# An antibody Fv against a bacterial thioredoxin domain-containing protein

The target was a bacterial thioredoxin domain-containing protein: MNNSLDIKDVTTFYEEDKHLIFGYTPTCGTCKVSERMLDIANEILQLPLLKIDLNFYPQFCKDMQIMSTPILLLMNKDKEVKRIYAFKSVTDLLENLK

The starting binder was an antibody Fv: VH: QVQLVQSGAEVKKTGSSVKVSCKASGYTFTDSVFHWVRQAPGQALEWMGHFDVQSRKTKYNDKFKGRVTLTVDRSMSTAYMELSSLRSEDTAMYYCKTKENNIAYWGQGTMVTVSS VL: DIVMTQSPDSLAVSLGERATINCKSSQSLLNKLFKLNFLTWYQQKPGQPPKLLIYWASTRASGVPDRFSGSGSGTDFTLTISSLQAEDVAVYYCQNLLKSPHTFGQGTKVEIK

This is the structural model for those sequences.
Amino acid sequence: MNNSLDIKDVTTFYEEDKHLIFGYTPTCGTCKVSERMLDIANEILQLPLLKIDLNFYPQFCKDMQIMSTPILLLMNKDKEVKRIYAFKSVTDLLENLK
Amino acid sequence: QVQLVQSGAEVKKTGSSVKVSCKASGYTFTDSVFHWVRQAPGQALEWMGHFDVQSRKTKYNDKFKGRVTLTVDRSMSTAYMELSSLRSEDTAMYYCKTKENNIAYWGQGTMVTVSS
Amino acid sequence: DIVMTQSPDSLAVSLGERATINCKSSQSLLNKLFKLNFLTWYQQKPGQPPKLLIYWASTRASGVPDRFSGSGSGTDFTLTISSLQAEDVAVYYCQNLLKSPHTFGQGTKVEIK
Repeated sequence: MNNSLDIKDVTTFYEEDKHLIFGYTPTCGTCKVSERMLDIANEILQLPLLKIDLNFYPQFCKDMQIMSTPILLLMNKDKEVKRIYAFKSVTDLLENLK
Repeated sequence: QVQLVQSGAEVKKTGSSVKVSCKASGYTFTDSVFHWVRQAPGQALEWMGHFDVQSRKTKYNDKFKGRVTLTVDRSMSTAYMELSSLRSEDTAMYYCKTKENNIAYWGQGTMVTVSS
Repeated sequence: DIVMTQSPDSLAVSLGERATINCKSSQSLLNKLFKLNFLTWYQQKPGQPPKLLIYWASTRASGVPDRFSGSGSGTDFTLTISSLQAEDVAVYYCQNLLKSPHTFGQGTKVEIK
């Protein structure tokens, strides 16, 4: 069984105090556009970024109380600092994630 | 199918530098994290550092005191490890490693021999 | 640095018998966000690069025989070979993947008695 966490080396994810989790599902109509905006913003931020298919993480969704996709979480180690459901623009992402 | 092919064996003098290459194929290089691990003859594996291609960030084992430099060339899909100020105890097999789909992919290894 | 300590340093086991290798970390390897232990096991045969056996402490990698299993959590981990085969003669390493430096255990050499 392939797990989304195994697609990337998650060790870099924990190495940085500040990092990003992008949550999506395959049936999410806006997730590709949101992912593209995030990738562009992250060319500047250069934060570790983990992209996960939330269908494989129901307990994580419950624990974090995830309401919808796409979702972007800004983390400090194990603690959520900021949560974004509305991906308005690259500029807005940069402002919210600084 | 992911493959990591490393440059050939090196024989070096104490005080010089070595640069080992690791050419990747068969997957998306820009999403990769490349780890470098060495193994002196008859000894345990030793983690040297990693380069996260996506974030362009590196992390080094402080044991090497800044002697290790990790870089990548995206156009060549190649990761590099440079070790400077070589000492005899740097004689080891040097491996690059990446992970994709729950599989750890290792290069074949590059033997570096350091003598005075 | 997280220190990884394996025991024993070497082990001689008769064909078909159980081999047990222990690995202890100086700090917990449990990631609380995903509830995963960031501990891997490798097998290394002479002249070869290491081969991944077990990841997240207990998940068998693709193509690894069922006789290999991993267990444990936090700081105490075990690799078990339920019925040793001739091709299992190798050195086995655990590795911390929770935080850098991603230290390895000193290795356990498994031989046929």

HC and LC mark the binder's heavy and light chains, each numbered sequentially rather than by an antibody scheme. Residues without a chain label belong to the target.

The site centred on the target's N-terminal stretch, from Leu5 to Glu15. On one side, LC CDR1 lay against a hydrophobic patch that included Leu5, Phe13, Leu50 and Phe60. LC CDR3 met Thr11, Tyr14 and Glu15, while the HC covered Lys8, Asp9 and Thr12 and reached across to Gln46. All structures were predicted, and each outcome came from comparing computed interfaces, not from measurement.

## LC CDR3 and the surface around Thr11

The first variant, LC L97T, was predicted to bind more tightly than the start. Like the leucine, the threonine rested against Thr11, but its backbone also hydrogen-bonded to that residue. A smaller side chain may have let the loop settle closer. This variant became the incumbent, the best design so far and the base for the next edit.

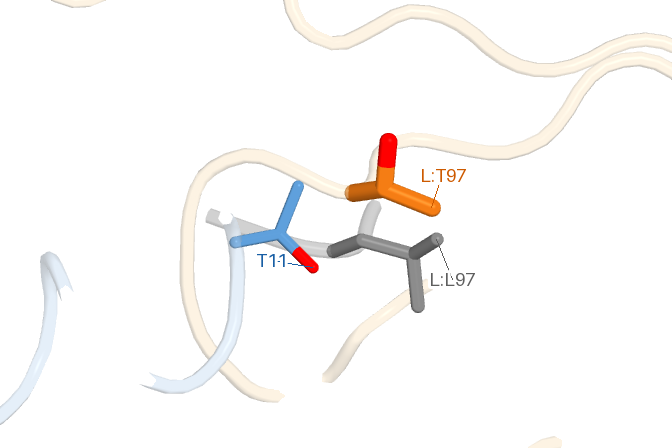
LC L97T beside Thr11, with the old side chain in gray, the new one in orange and the target in blue. Only one of the repeated predictions is pictured each time, with dashes for its possible hydrogen bonds; the text goes by what most predictions agree on, which may be fewer bonds.

With LC W56R, L98N and H102Q together, predicted affinity increased greatly, and all three were carried forward. LC Arg56 exchanged the tryptophan's packing against Tyr57 for a salt bridge to Asp6, and LC Asn98 gave up the leucine's contact with Tyr14. LC Gln102 packed against Thr11 and hydrogen-bonded to it, where the histidine had only grazed the surface. Polar partners plausibly suited this polar stretch, but this variant alone could not apportion the credit.

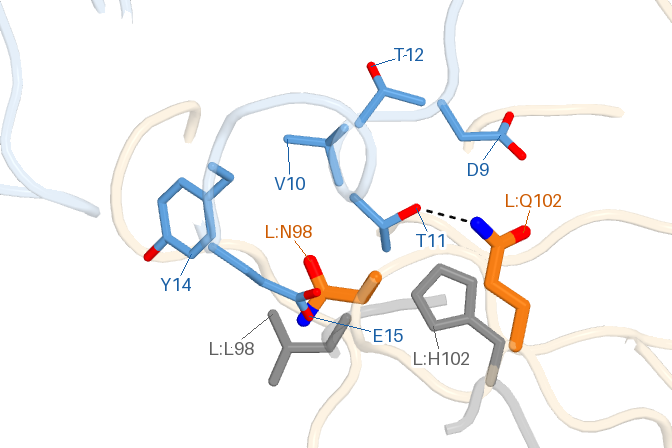
LC H102Q and L98N with the target stretch from Asp9 to Glu15.

LC T97Q scored above the incumbent and replaced it. Neither threonine nor glutamine did more than brush Asp9, Val10 and Thr11, so the benefit was probably indirect. The new contacts arose in HC CDR3, where HC Lys99 bonded to the backbone of Leu5, and HC Asn101 and HC Asn102 made main-chain hydrogen bonds with Asp6. The salt bridge from LC Arg56 to Asp6 was lost.

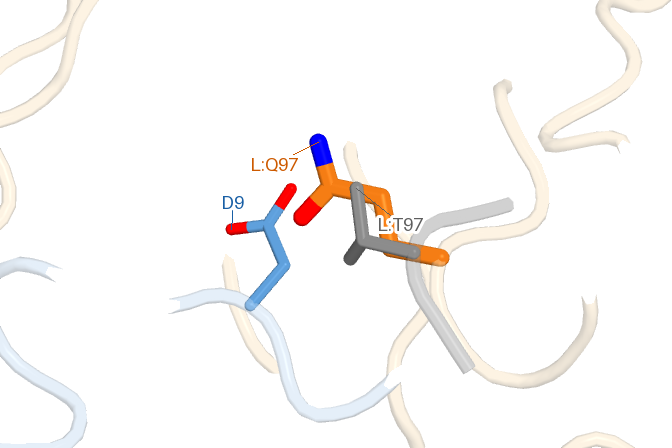
LC T97Q near Asp9.

Restoring histidine with LC Q102H was predicted to be severely damaging. The glutamine had by now been hydrogen-bonding to both Asp9 and Thr11, and histidine kept only the link to Thr11. Farther off, HC Gln54 lost its bonds to the backbone of Leu47 and Leu49. This single reversal showed that the glutamine mattered in the model, perhaps because a flexible amide could span partners that a rigid ring could not.

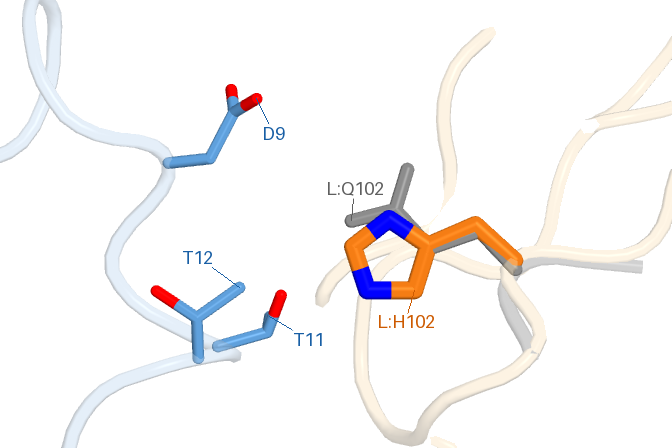
LC Q102H with Asp9, Thr11 and Thr12.

Predicted binding was also much weaker with LC S100H. Serine had held Glu15 through both its backbone and its hydroxyl. Histidine retained the backbone bond but turned its side chain to Thr11, packing there and bonding to the main chain. That was apparently a poor exchange for a small hydroxyl paired with a carboxylate.

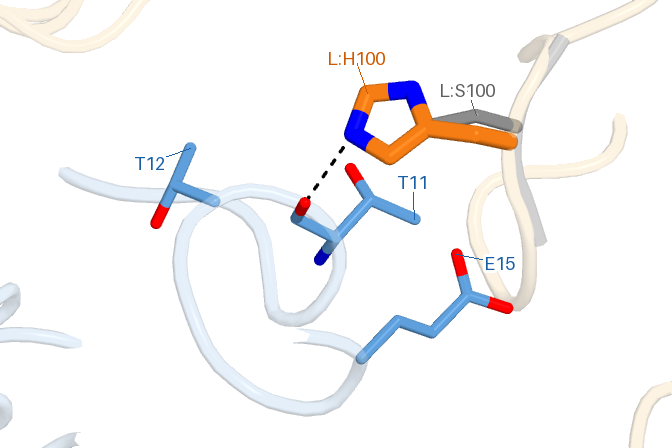
LC S100H with Thr11, Thr12 and Glu15.

## The hydrophobic patch and the charges at Lys8 and Asp9

A variant combining HC D31F with LC L33F and F34T scored far below the incumbent. LC Phe34 had nestled among Leu5, Val10, Phe13, Leu50 and Phe60, whereas threonine merely skimmed Tyr14. LC Phe33 kept the leucine's contacts with Tyr14 and Phe60 but lost Met75, and HC Phe31 lost the aspartate's hydrogen bond to Asn2. Vacating the hydrophobic patch seemed the likeliest cost, although that edit was never tested alone.

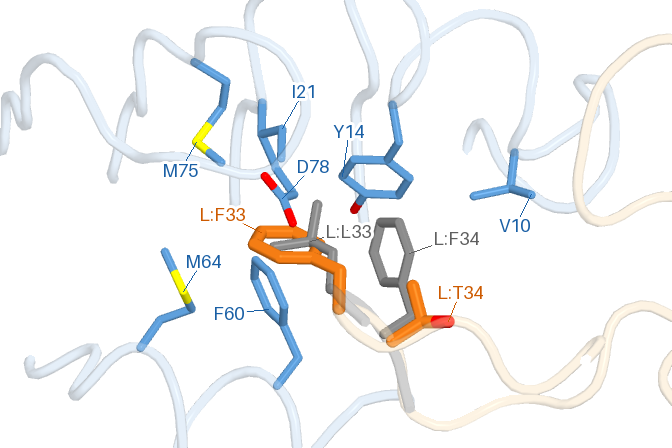
LC L33F and F34T among Val10, Tyr14, Phe60, Met75 and their neighbours.

HC K99N sharply decreased predicted affinity. The lysine had run along Asp6 and Ile7, bonded to the Leu5 backbone and formed a salt bridge with Asp9. Asparagine, shorter and neutral, kept only the Ile7 contact. HC Asp52 and HC Gln54 also lost their bonds to Lys8, suggesting that the lysine helped position this whole target segment.

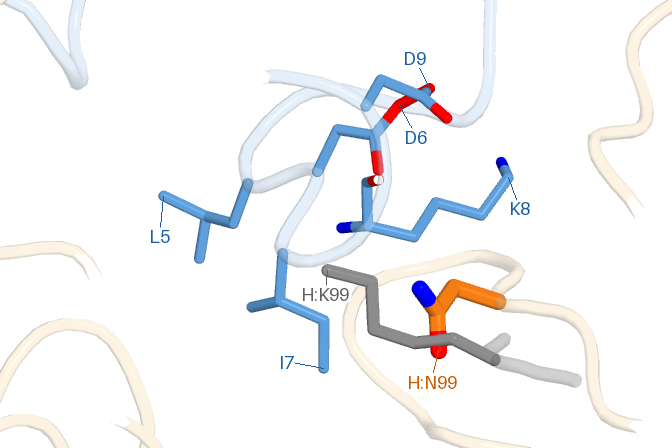
HC K99N against the segment from Leu5 to Asp9.

The variant carrying HC S32V, HC D52V and LC S100W was predicted to bind far more weakly. HC Ser32 had only grazed Ile7, but HC Asp52 had formed a salt bridge with Lys8, and neither valine found a lasting contact. LC Trp100 abandoned Glu15 for Thr12. The binder also shifted on the target, so the loss could not be assigned to any one edit.

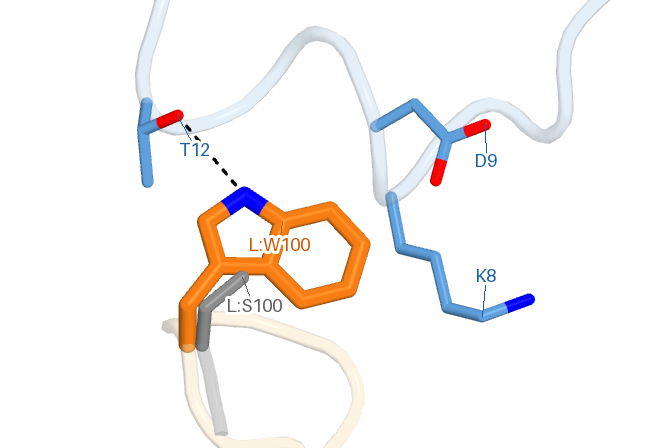
LC S100W near Lys8, Asp9 and Thr12, with the old binder superimposed on the new pose.

HC N101M, LC L33E and LC S100I were together predicted to be highly damaging. HC Met101 lost the main-chain bond to Asp6, and LC Ile100 traded the bonds to Glu15 for packing against Thr11. LC Glu33 left Tyr14 and Phe60, bonded to His19 and lay against Ile21, Met75 and Asp78. A carboxylate between hydrophobic residues and another acid was probably unfavourable, though any of the edits could have contributed.

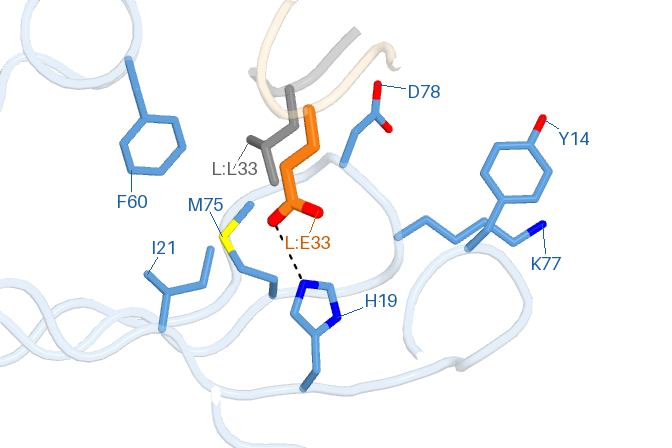
LC L33E with Tyr14, His19, Ile21, Phe60, Met75 and Asp78.

## The HC loops and the borders of the site

HC D31L was predicted to be tolerated, scoring about level with the incumbent, which stayed in place. Leucine still leaned on Asn2 but could not make the aspartate's hydrogen bond. That bond, close to the target's N-terminus, seemed to be worth little.

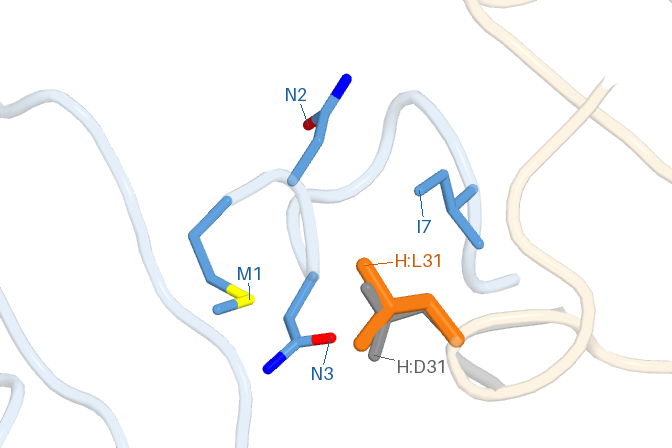
HC D31L near Met1, Asn2, Asn3 and Ile7.

With HC S55R, predicted binding was much weaker. Arginine preserved the serine's contact with Pro48 and added a salt bridge to Glu16. However, neighbouring HC Gln54 lost its bonds to the Leu47 and Leu49 backbone, and HC Lys57 came off Pro48. The larger side chain may have displaced the loop, costing more than the new charge pair returned.

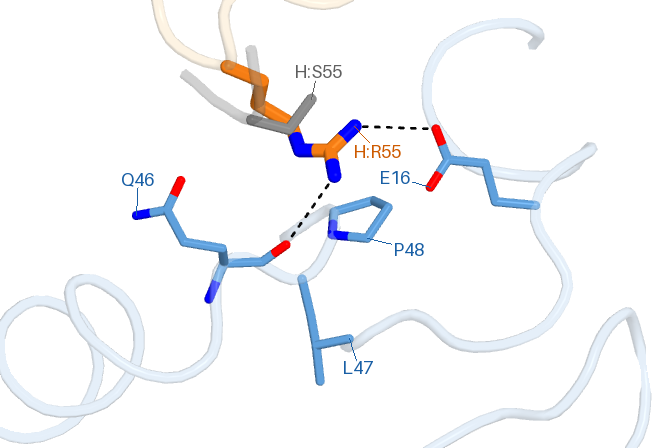
HC S55R with Glu16, Gln46, Leu47 and Pro48.

LC K32S left predicted affinity essentially unchanged and was not kept. Serine hydrogen-bonded to Tyr14 and Asp78, which the lysine had scarcely reached. Such bonds may gain little when they simply replace bonds to water.

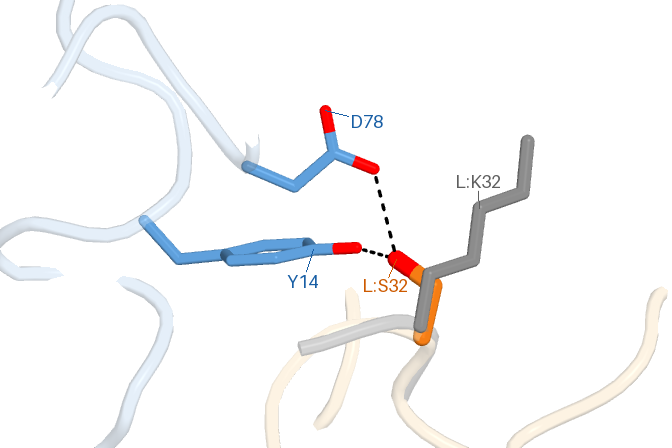
LC K32S beside Tyr14 and Asp78.

HC K99Y scored far below the incumbent. Tyrosine lay against Lys8 but reproduced none of the lysine's contacts with Leu5, Asp6, Ile7 or Asp9. As with asparagine, the bonds from HC Asp52 and HC Gln54 to Lys8 disappeared. With both a small and a large neutral residue faring poorly, the position appeared to need a flexible chain ending in a positive charge.

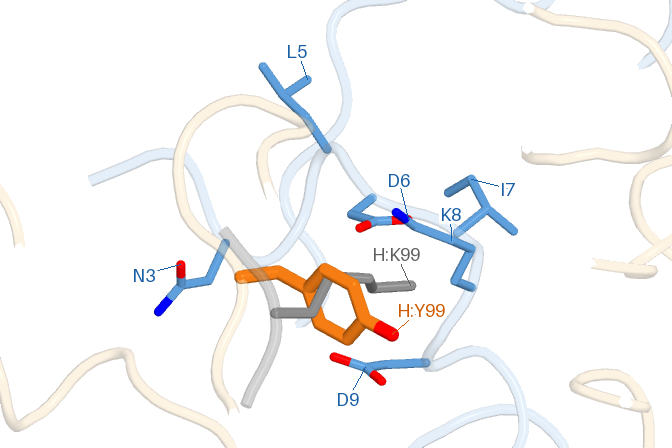
HC K99Y with Asn3 and the segment from Leu5 to Asp9.

HC R56I was predicted to bind about as tightly as the incumbent and did not replace it. Both side chains made only glancing contact with Gln46, consistent with a position that contributed little in this pose.

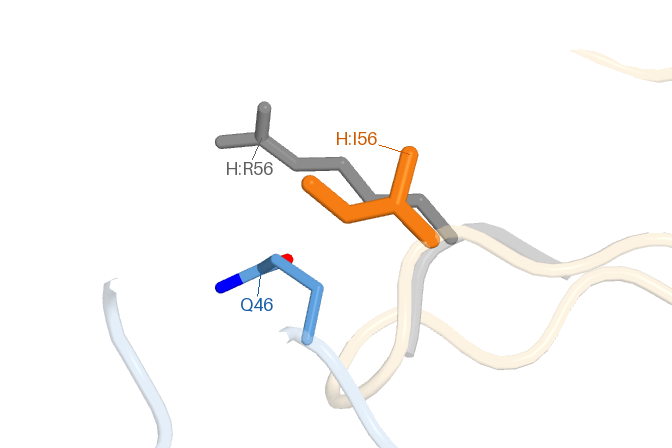
HC R56I near Gln46.

Predicted affinity decreased steeply with HC S32Y. Serine had lightly brushed Ile7, and tyrosine made no consistent target contact. The losses lay in HC CDR3, where HC Lys99 released the Leu5 backbone and HC Asn102 lost its hydrogen bonds to Asp6. A bulkier residue here may have disturbed that loop, a reading compatible with the earlier variant containing valine.

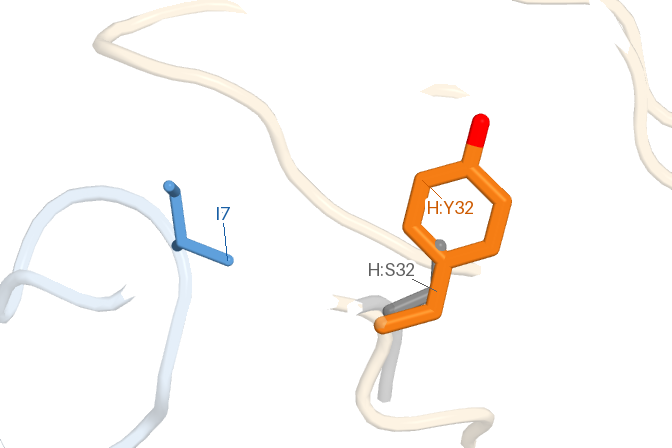
HC S32Y near Ile7.

## The interface as a whole

The best design was the incumbent established by LC T97Q: VH: QVQLVQSGAEVKKTGSSVKVSCKASGYTFTDSVFHWVRQAPGQALEWMGHFDVQSRKTKYNDKFKGRVTLTVDRSMSTAYMELSSLRSEDTAMYYCKTKENNIAYWGQGTMVTVSS VL: DIVMTQSPDSLAVSLGERATINCKSSQSLLNKLFKLNFLTWYQQKPGQPPKLLIYRASTRASGVPDRFSGSGSGTDFTLTISSLQAEDVAVYYCQNQNKSPQTFGQGTKVEIK

It differed from the start by LC W56R, L97Q, L98N and H102Q, and was predicted to bind far more tightly, with a confidently modelled interface.

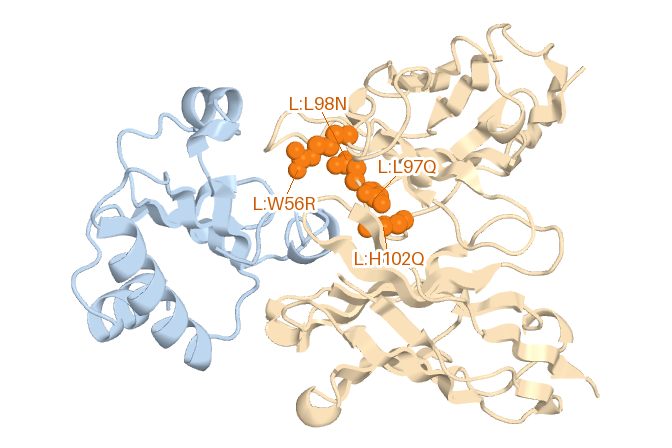
The final complex, with the target in pale blue, the binder in pale orange and side chains that differ from the start as orange spheres.

The predictions favoured a binder that matched the target's N-terminal stretch with well-placed polar groups. Single edits gave the clearest support to lysine at HC 99 for Asp9 and the Leu5 backbone, glutamine at LC 102 for Asp9 and Thr11, and serine at LC 100 for Glu15. Glutamine was preferred at LC 97, apparently for indirect reasons. Contacts and combined edits pointed, less directly, to an aromatic ring at LC 34 and leucine at LC 33 on the hydrophobic patch, and to an acid at HC 52 opposite Lys8.

The predictions disfavoured bulky replacements for the serines at HC 32, HC 55 and LC 100, and neutral replacements for HC Lys99. HC 31, HC 56 and LC 32 each accepted a substitution without clear gain. Overall, the models favoured preserving the HC loops' hydrogen bonds to the target backbone over adding side-chain contacts at the edges of the site.